Substitutions in a minibinder against a YdhG-like domain-containing protein

The starting design was a helical minibinder of 65 residues, modelled with its third helix lying across strands and loops of the target, a YdhG-like domain-containing protein. All structures and binding effects described here came from computed models of the complex, and none was measured.

Target sequence: MDKSKIQFKTIDDYIAPFPKNVRNILKELRLAIKETAPKVEETISYGIPTFDLNGRHLVHFAAYKNHIGFYPTQSGIQTFKNDLSSFKTSTGTIQFPLNKPIPFDLIKKIVKFRVKETESRKE

Starting binder sequence: MDAEARYVAAAKKERDRLAEEAKKGKLSWRELYKIFEEKLKNAKGKAKDLLIDALVFVEKEIQNQ

The predicted pose of the binder on its target:
Amino acid sequence: MDKSKIQFKTIDDYIAPFPKNVRNILKELRLAIKETAPKVEETISYGIPTFDLNGRHLVHFAAYKNHIGFYPTQSGIQTFKNDLSSFKTSTGTIQFPLNKPIPFDLIKKIVKFRVKETESRKE
Amino acid sequence: MDAEARYVAAAKKERDRLAEEAKKGKLSWRELYKIFEEKLKNAKGKAKDLLIDALVFVEKEIQNQ
């Protein structure tokens, strides 16, 4: 299926077409984010699962062929750079390989940091 | 419209223009990523938020290749 042409409306719709093992990871990731940040609103932005807090994008995630992309912003990656040393990262993205355990405890720590950072913005 | 709003609107227009060039193949997604990374170094406030969002979009396009 050519996912680049599908316009997903909900995170449920995004998750549904993936294989069962990937769907389970994505559901677990969604739950981890919602439990850590219960005030977030779910949406789809850029064609991928997005979690908003106070009108701002908090985090995103997406599934690719061989990894999960987690998007905690530049500050989330910089703050946790020592904990992320074994993962591929870019300025705004962390790659979690699907053939290795997903580090949900670390993800929750990053989400908690992003909540604190987002709630402290005064603009 | 105040000066910050004009600046943010101009940043949004430039972001959208560069994204269209990449969609047309005149600029690769990896080249666009580097441009947005460079712009991010000096961006502040809402303009920084726009560039962070732009990097999410471009990274998603790169990973879908």

Along helix 3, binder D49 formed salt bridges with target R56 and R121, and binder I52 rested on target T73. Binder D53, V56, F57 and K60 surrounded target Y46, while binder E59 and Q63 reached target Y71, T93, Y64 and H67. From helix 2, binder Y33 and E37 hydrogen-bonded to the target loop at S90 and T91. All substitutions were in the binder, and each variant was compared with its parent, the best design up to that point.

1. D49E lengthened the acidic side chain that paired with target R56 and R121. The modelled interaction got weaker. The binder adopted a different pose, with E49 lying against target Y64 and H67 and hydrogen-bonding to H67 and Q95. Since the charge was unchanged, the arginine site probably suited the shorter reach of aspartate.

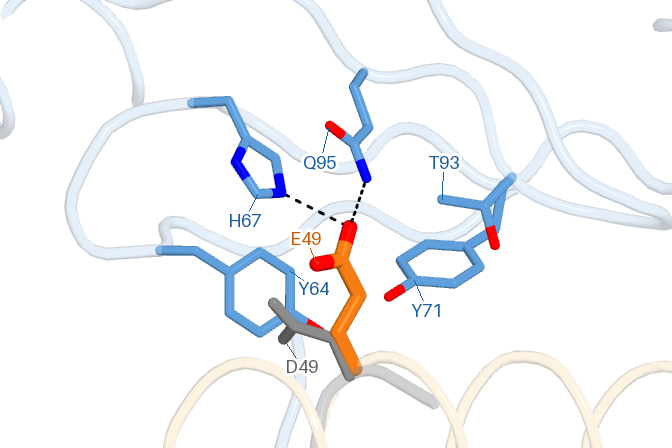
D49E near target Y64, H67 and Q95, with the old binder laid onto the new pose, the old side chain gray, the new one orange and target residues blue. In every panel, a dashed line is a polar contact in that particular model; a bond that most other predictions lack is treated as absent in the text.

2. L40Q/D49Y/L55Q replaced the same aspartate along with two leucines, of which L40 grazed target Q74 and T91 and L55 grazed T91. The variant came out far behind in the prediction. It could not be placed reliably on the target. Loss of the salt bridges or of nonpolar packing may have contributed, but the effects could not be separated.

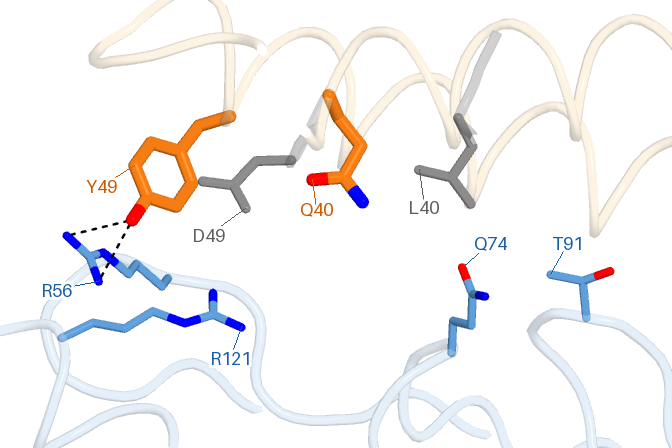
D49Y and L40Q, shown with target R56, Q74, T91 and R121.

3. Q63R changed a glutamine that lay against target Y64 and hydrogen-bonded to H67. Predicted affinity decreased sharply, and no dependable pose emerged. A long, positively charged side chain may have fitted this site less well than a neutral amide.

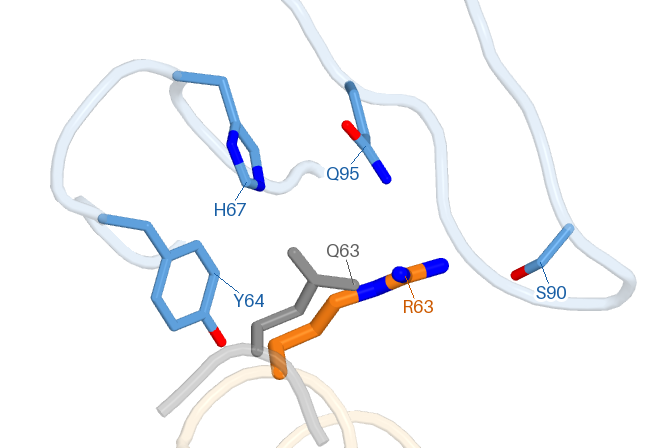
Q63R beside target Y64, H67 and Q95.

4. F57P/E59K/K60F altered three residues of helix 3. Binder F57 had touched target Y46, binder E59 had touched target Y71 and T93, and binder K60 had met target I48 and bonded to the Y46 backbone. The set was predicted to weaken binding greatly, leaving the pose uncertain. Proline tends to disrupt helices, although the charge reversal or the loss of the lysine could also have been responsible.

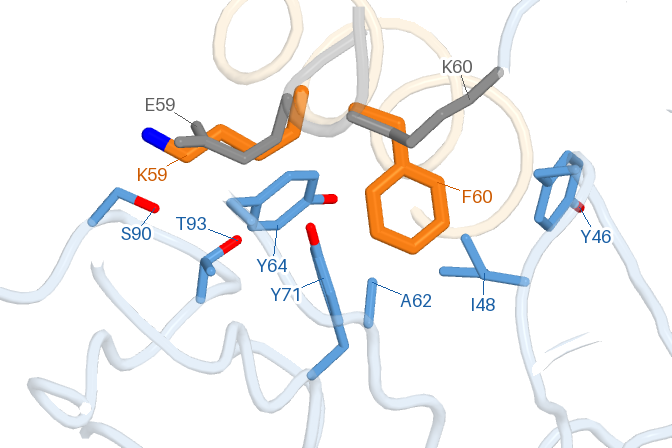
K60F and E59K near target Y46, I48, Y71 and T93, with the variant laid onto the earlier design's pose.

5. D53F put an aromatic ring in place of an aspartate that touched and hydrogen-bonded to target Y46. The modelled interaction became much weaker, with no well-defined binding position. Phenylalanine cannot make that hydrogen bond, and its bulk may have been hard to accommodate.

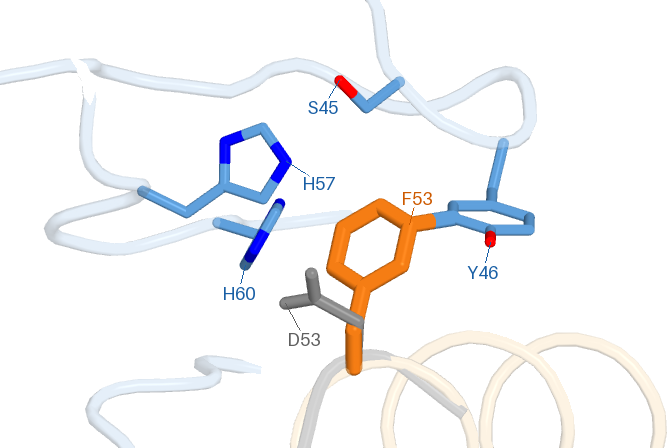
D53F with target Y46, H57 and H60.

6. D53S/K60I/Q63S exchanged the binder residues that hydrogen-bonded to target Y46, the Y46 backbone and H67, respectively. This variant came out behind its parent in the prediction. Its placement was too uncertain to assign contacts, but the serines may have been too short to reach the former partners, and isoleucine has no polar group to offer.

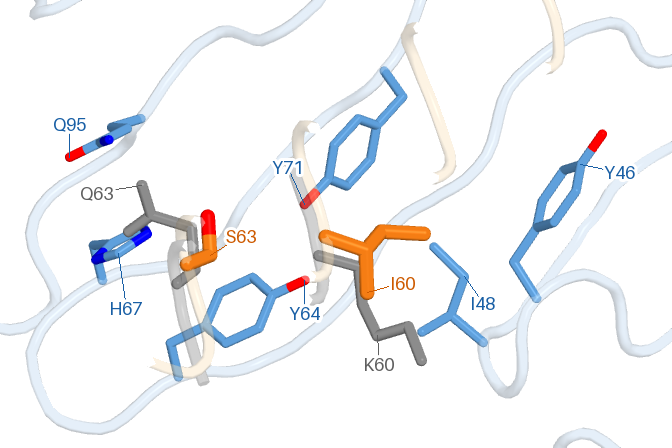
K60I and Q63S among target Y46, I48, Y64 and H67.

7. Q63K substituted lysine for the glutamine next to target Y64 and H67. Predicted affinity fell steeply, and the model did not settle on a pose. Together with Q63R, this suggested that long cationic side chains were poorly tolerated here.

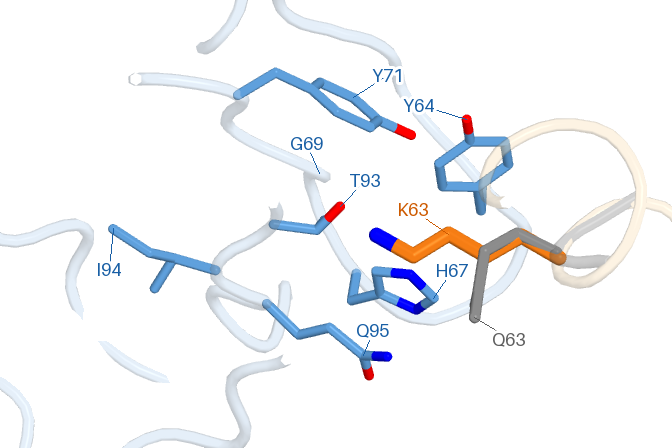
Q63K near target Y64, H67 and Q95, with the variant superimposed on the earlier design's pose.

8. I52N placed a small amide where isoleucine had rested on target T73. The modelled interaction got much stronger, and this variant became the parent. N52 kept the T73 contact and added a hydrogen bond to the backbone of target Q74, probably satisfying a polar group that isoleucine could not. Binder L40 now packed against target Q74, and binder Y33 leaned on target S90 while shifting its backbone bond from T91 to G92. Binder K60 lost its bond to the target Y46 backbone.

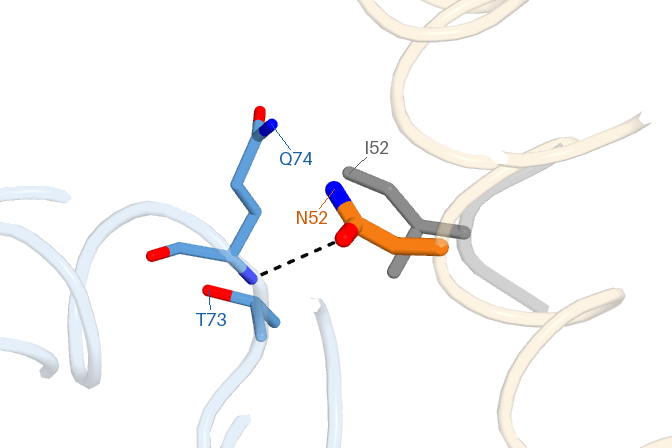
I52N beside target T73 and Q74.

9. E37W/L40Y/N52H introduced rings at three positions that had, respectively, bonded to target T91, leaned on Q74, and engaged T73 and the Q74 backbone. The prediction put the variant far behind the parent and gave it no trustworthy pose. The larger side chains may together have crowded this patch and disrupted its hydrogen bonds.

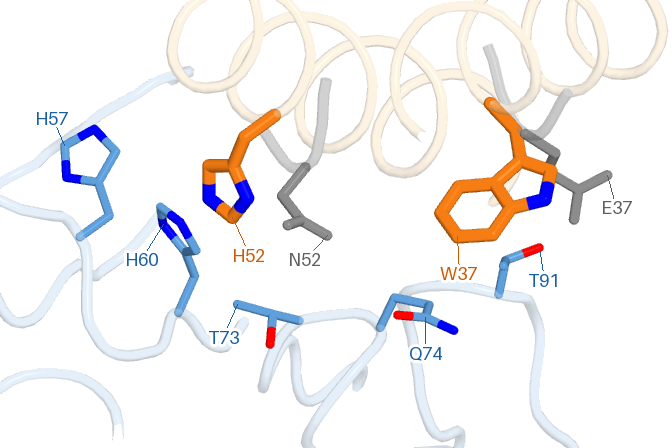
N52H and E37W with target T73, Q74 and T91.

10. Y33M/K46S/N52E replaced the tyrosine bonded to target S90 and the G92 backbone, a lysine paired with target E123, and the asparagine bonded to the target Q74 backbone. Predicted affinity decreased. M33 made no lasting contact, S46 only brushed target R121, and E52 touched target T73 without the backbone bond. Binder E59 traded its packing for hydrogen bonds to target S90, T93 and the G92 backbone, which apparently did not offset the combined losses.

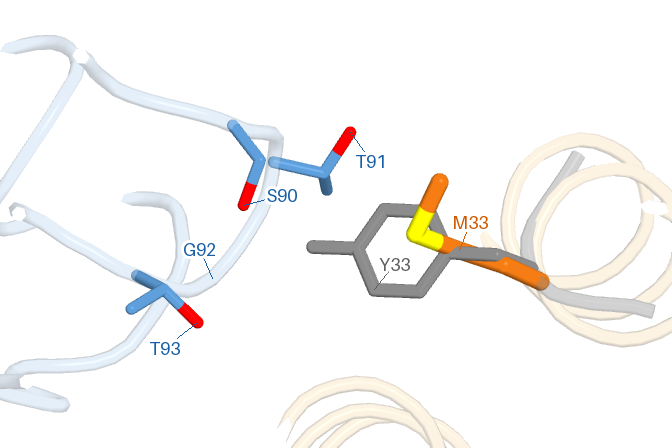
Y33M next to target S90, T91, G92 and T93.

11. K48R changed a lysine that only skimmed target Q74. It was predicted to weaken binding. R48 gained a hydrogen bond to Q74, but binder Y33 switched its bonds from target S90 and G92 to T91, and binder D53 lost its bond to target Y46. These changes elsewhere may have outweighed the local gain.

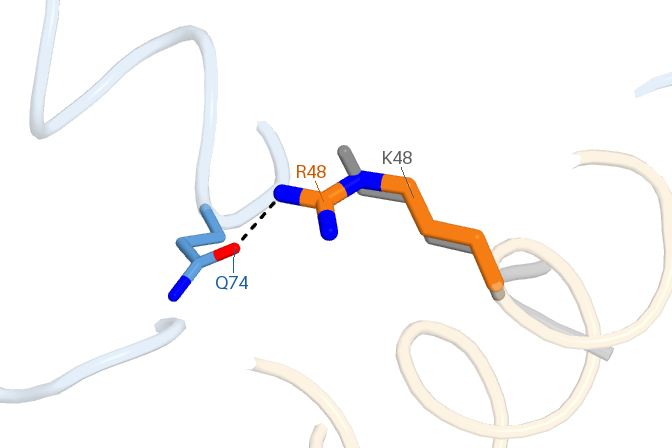
K48R beside target Q74.

12. V56A trimmed the valine nestled among target Y46, H60 and Y71. The modelled interaction weakened. Of those partners, A56 reached only Y71. A methyl group probably left this aromatic patch underfilled, despite new contacts elsewhere, such as that of binder D53 with target H57.

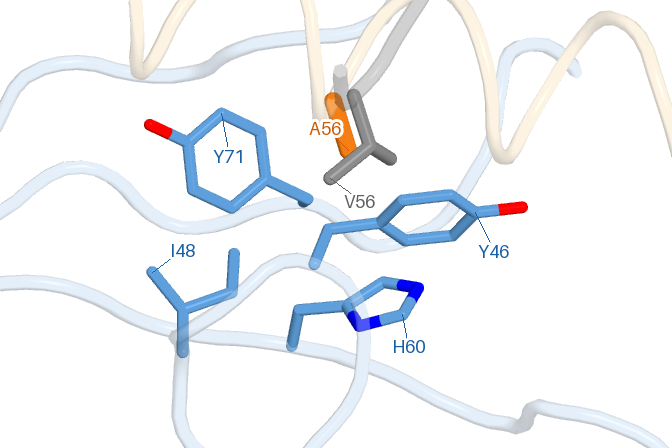
V56A among target Y46, I48, H60 and Y71.

13. E59D shortened the acidic residue lying against target Y71 and T93. Predicted affinity increased greatly, and the substitution was carried forward with I52N. D59 retained both partners and formed a hydrogen bond to Y71, suggesting that the shorter chain positioned its carboxylate better. Binder Y33 also gained a bond to target T93, and binder Q63 packed against target H67.

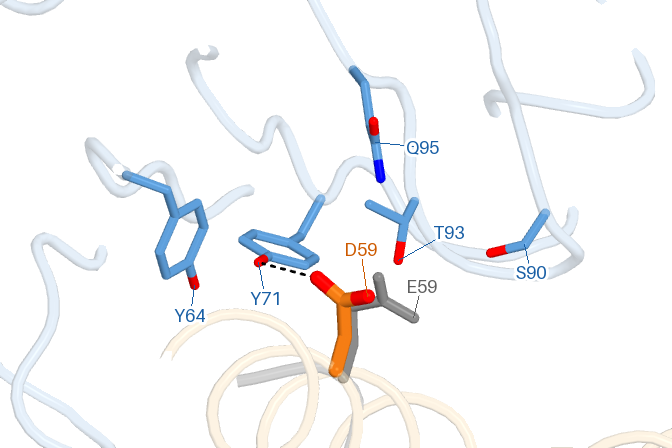
E59D with target Y64, Y71 and T93.

14. E37Y replaced the glutamate that touched and hydrogen-bonded to target T91. The variant fell far behind in the prediction. Y37 still lay against T91 but made no hydrogen bond, so packing alone appeared insufficient at this position.

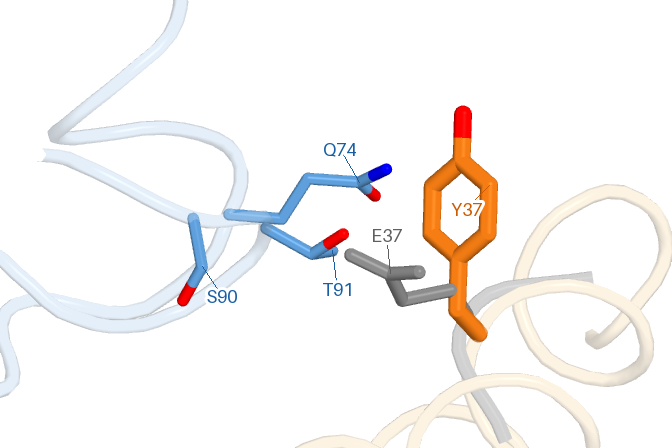
E37Y near target Q74, S90 and T91.

15. A11L enlarged a helix 1 residue that had no persistent contact with the target. Predicted affinity was essentially unchanged, and the parent was retained. L11 likewise stayed off the interface, which probably explained the result, although the bond from binder Y33 to target T93 was lost.

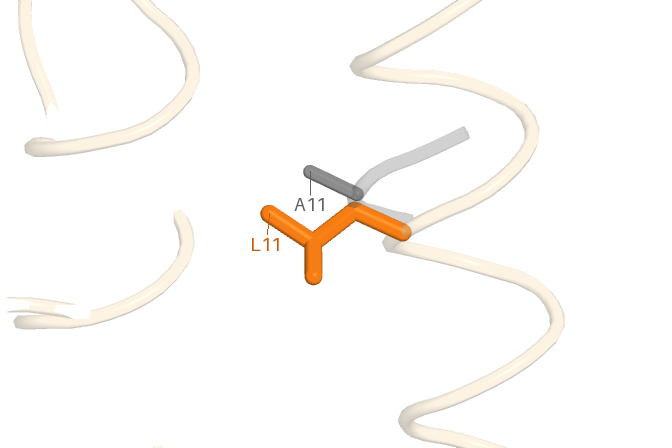
A11L, with no target residue close enough to be drawn.

16. A19Y/D53E/F57V combined a change in helix 1, off the interface, with changes to two residues resting on target Y46, of which D53 also hydrogen-bonded to it. The set was predicted to strengthen binding, and the variant became the parent. E53 bonded to target Y46 and H60 and packed against Y46 and H57. Binder V57 stayed on target Y46, binder K60 stopped packing there, and binder Y19 made no regular target contact. The longer reach of glutamate was a plausible cause, but none of these substitutions was tested alone.

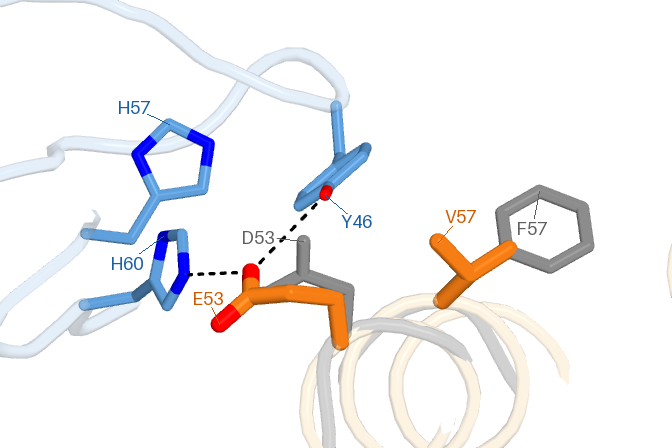
D53E and F57V with target Y46, H57 and H60.

17. D59L put a nonpolar side chain of similar shape in place of the aspartate that bonded to target Y71 and touched T93. The modelled interaction got far weaker. L59 lay against target G92 and T93 and no longer met Y71, while binder Y33 gave up its bonds to target S90, G92 and T93 in favor of T91. The carboxylate therefore seemed both to engage Y71 and to support the neighboring polar network.

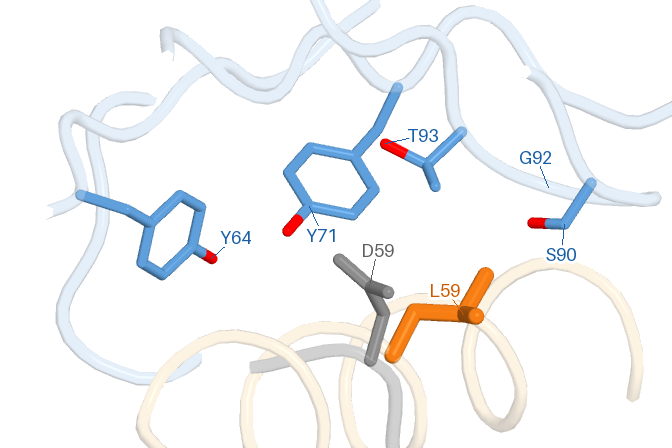
D59L near target Y71, G92 and T93.

18. K48R was made again on the current parent, where the lysine still made only glancing contact with target Q74. It came out about level in the prediction and was not kept. R48 again hydrogen-bonded to Q74, this time without the losses seen in variant 11. The bond itself appeared to add little, perhaps because it restrained a flexible side chain.

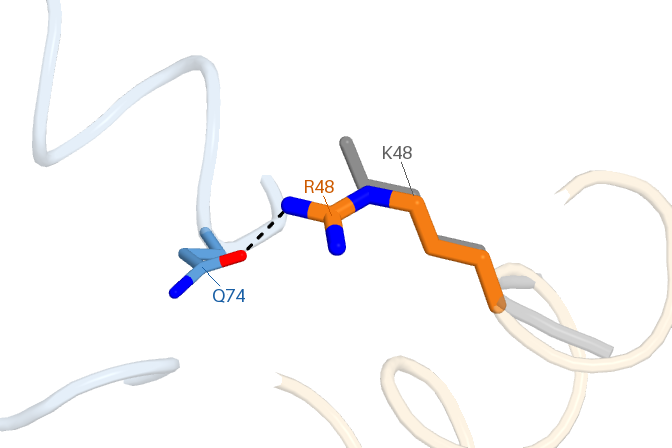
K48R shown with target Q74.

The best design overall was variant 16, which carried A19Y/I52N/D53E/F57V/E59D. It came out far ahead of the starting design in the prediction, and its interface was modelled with confidence.

Final binder sequence: MDAEARYVAAAKKERDRLYEEAKKGKLSWRELYKIFEEKLKNAKGKAKDLLNEALVVVDKEIQNQ

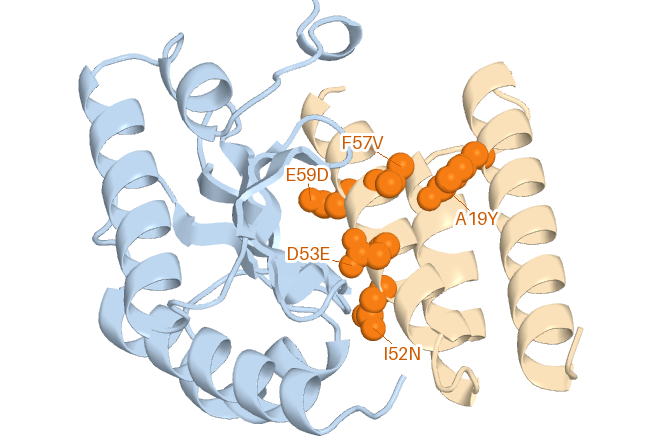
The whole final complex, with the target pale blue, the binder pale orange and the side chains that differ from the start as orange spheres.

Against this target, the predictions favored polar side chains of the appropriate length around a small nonpolar center on helix 3. The clearest preferences were for asparagine at binder position 52, bonding to the target Q74 backbone, and aspartate at 59, bonding to target Y71. Aspartate was also preferred at 49, facing target R56 and R121, and glutamine at 63, facing target Y64 and H67. Position 53 favored an acid next to target Y46, with glutamate also reaching H60, though its advantage was seen only in combination. At the center, valine at 56 covered target H60 and Y71 better than alanine, flanked by binder V57 on target Y46 and binder K60 on target I48. On helix 2, the favored designs kept Y33 and E37 hydrogen-bonded to the target loop from S90 to T93, with binder L40 against target Q74.

The predictions disfavored aromatic replacements for the acids at binder positions 37 and 53, leucine at 59, a longer acid at 49 and positive charge at 63. Neither an extra hydrogen bond from position 48 nor added bulk at position 11 improved predicted binding.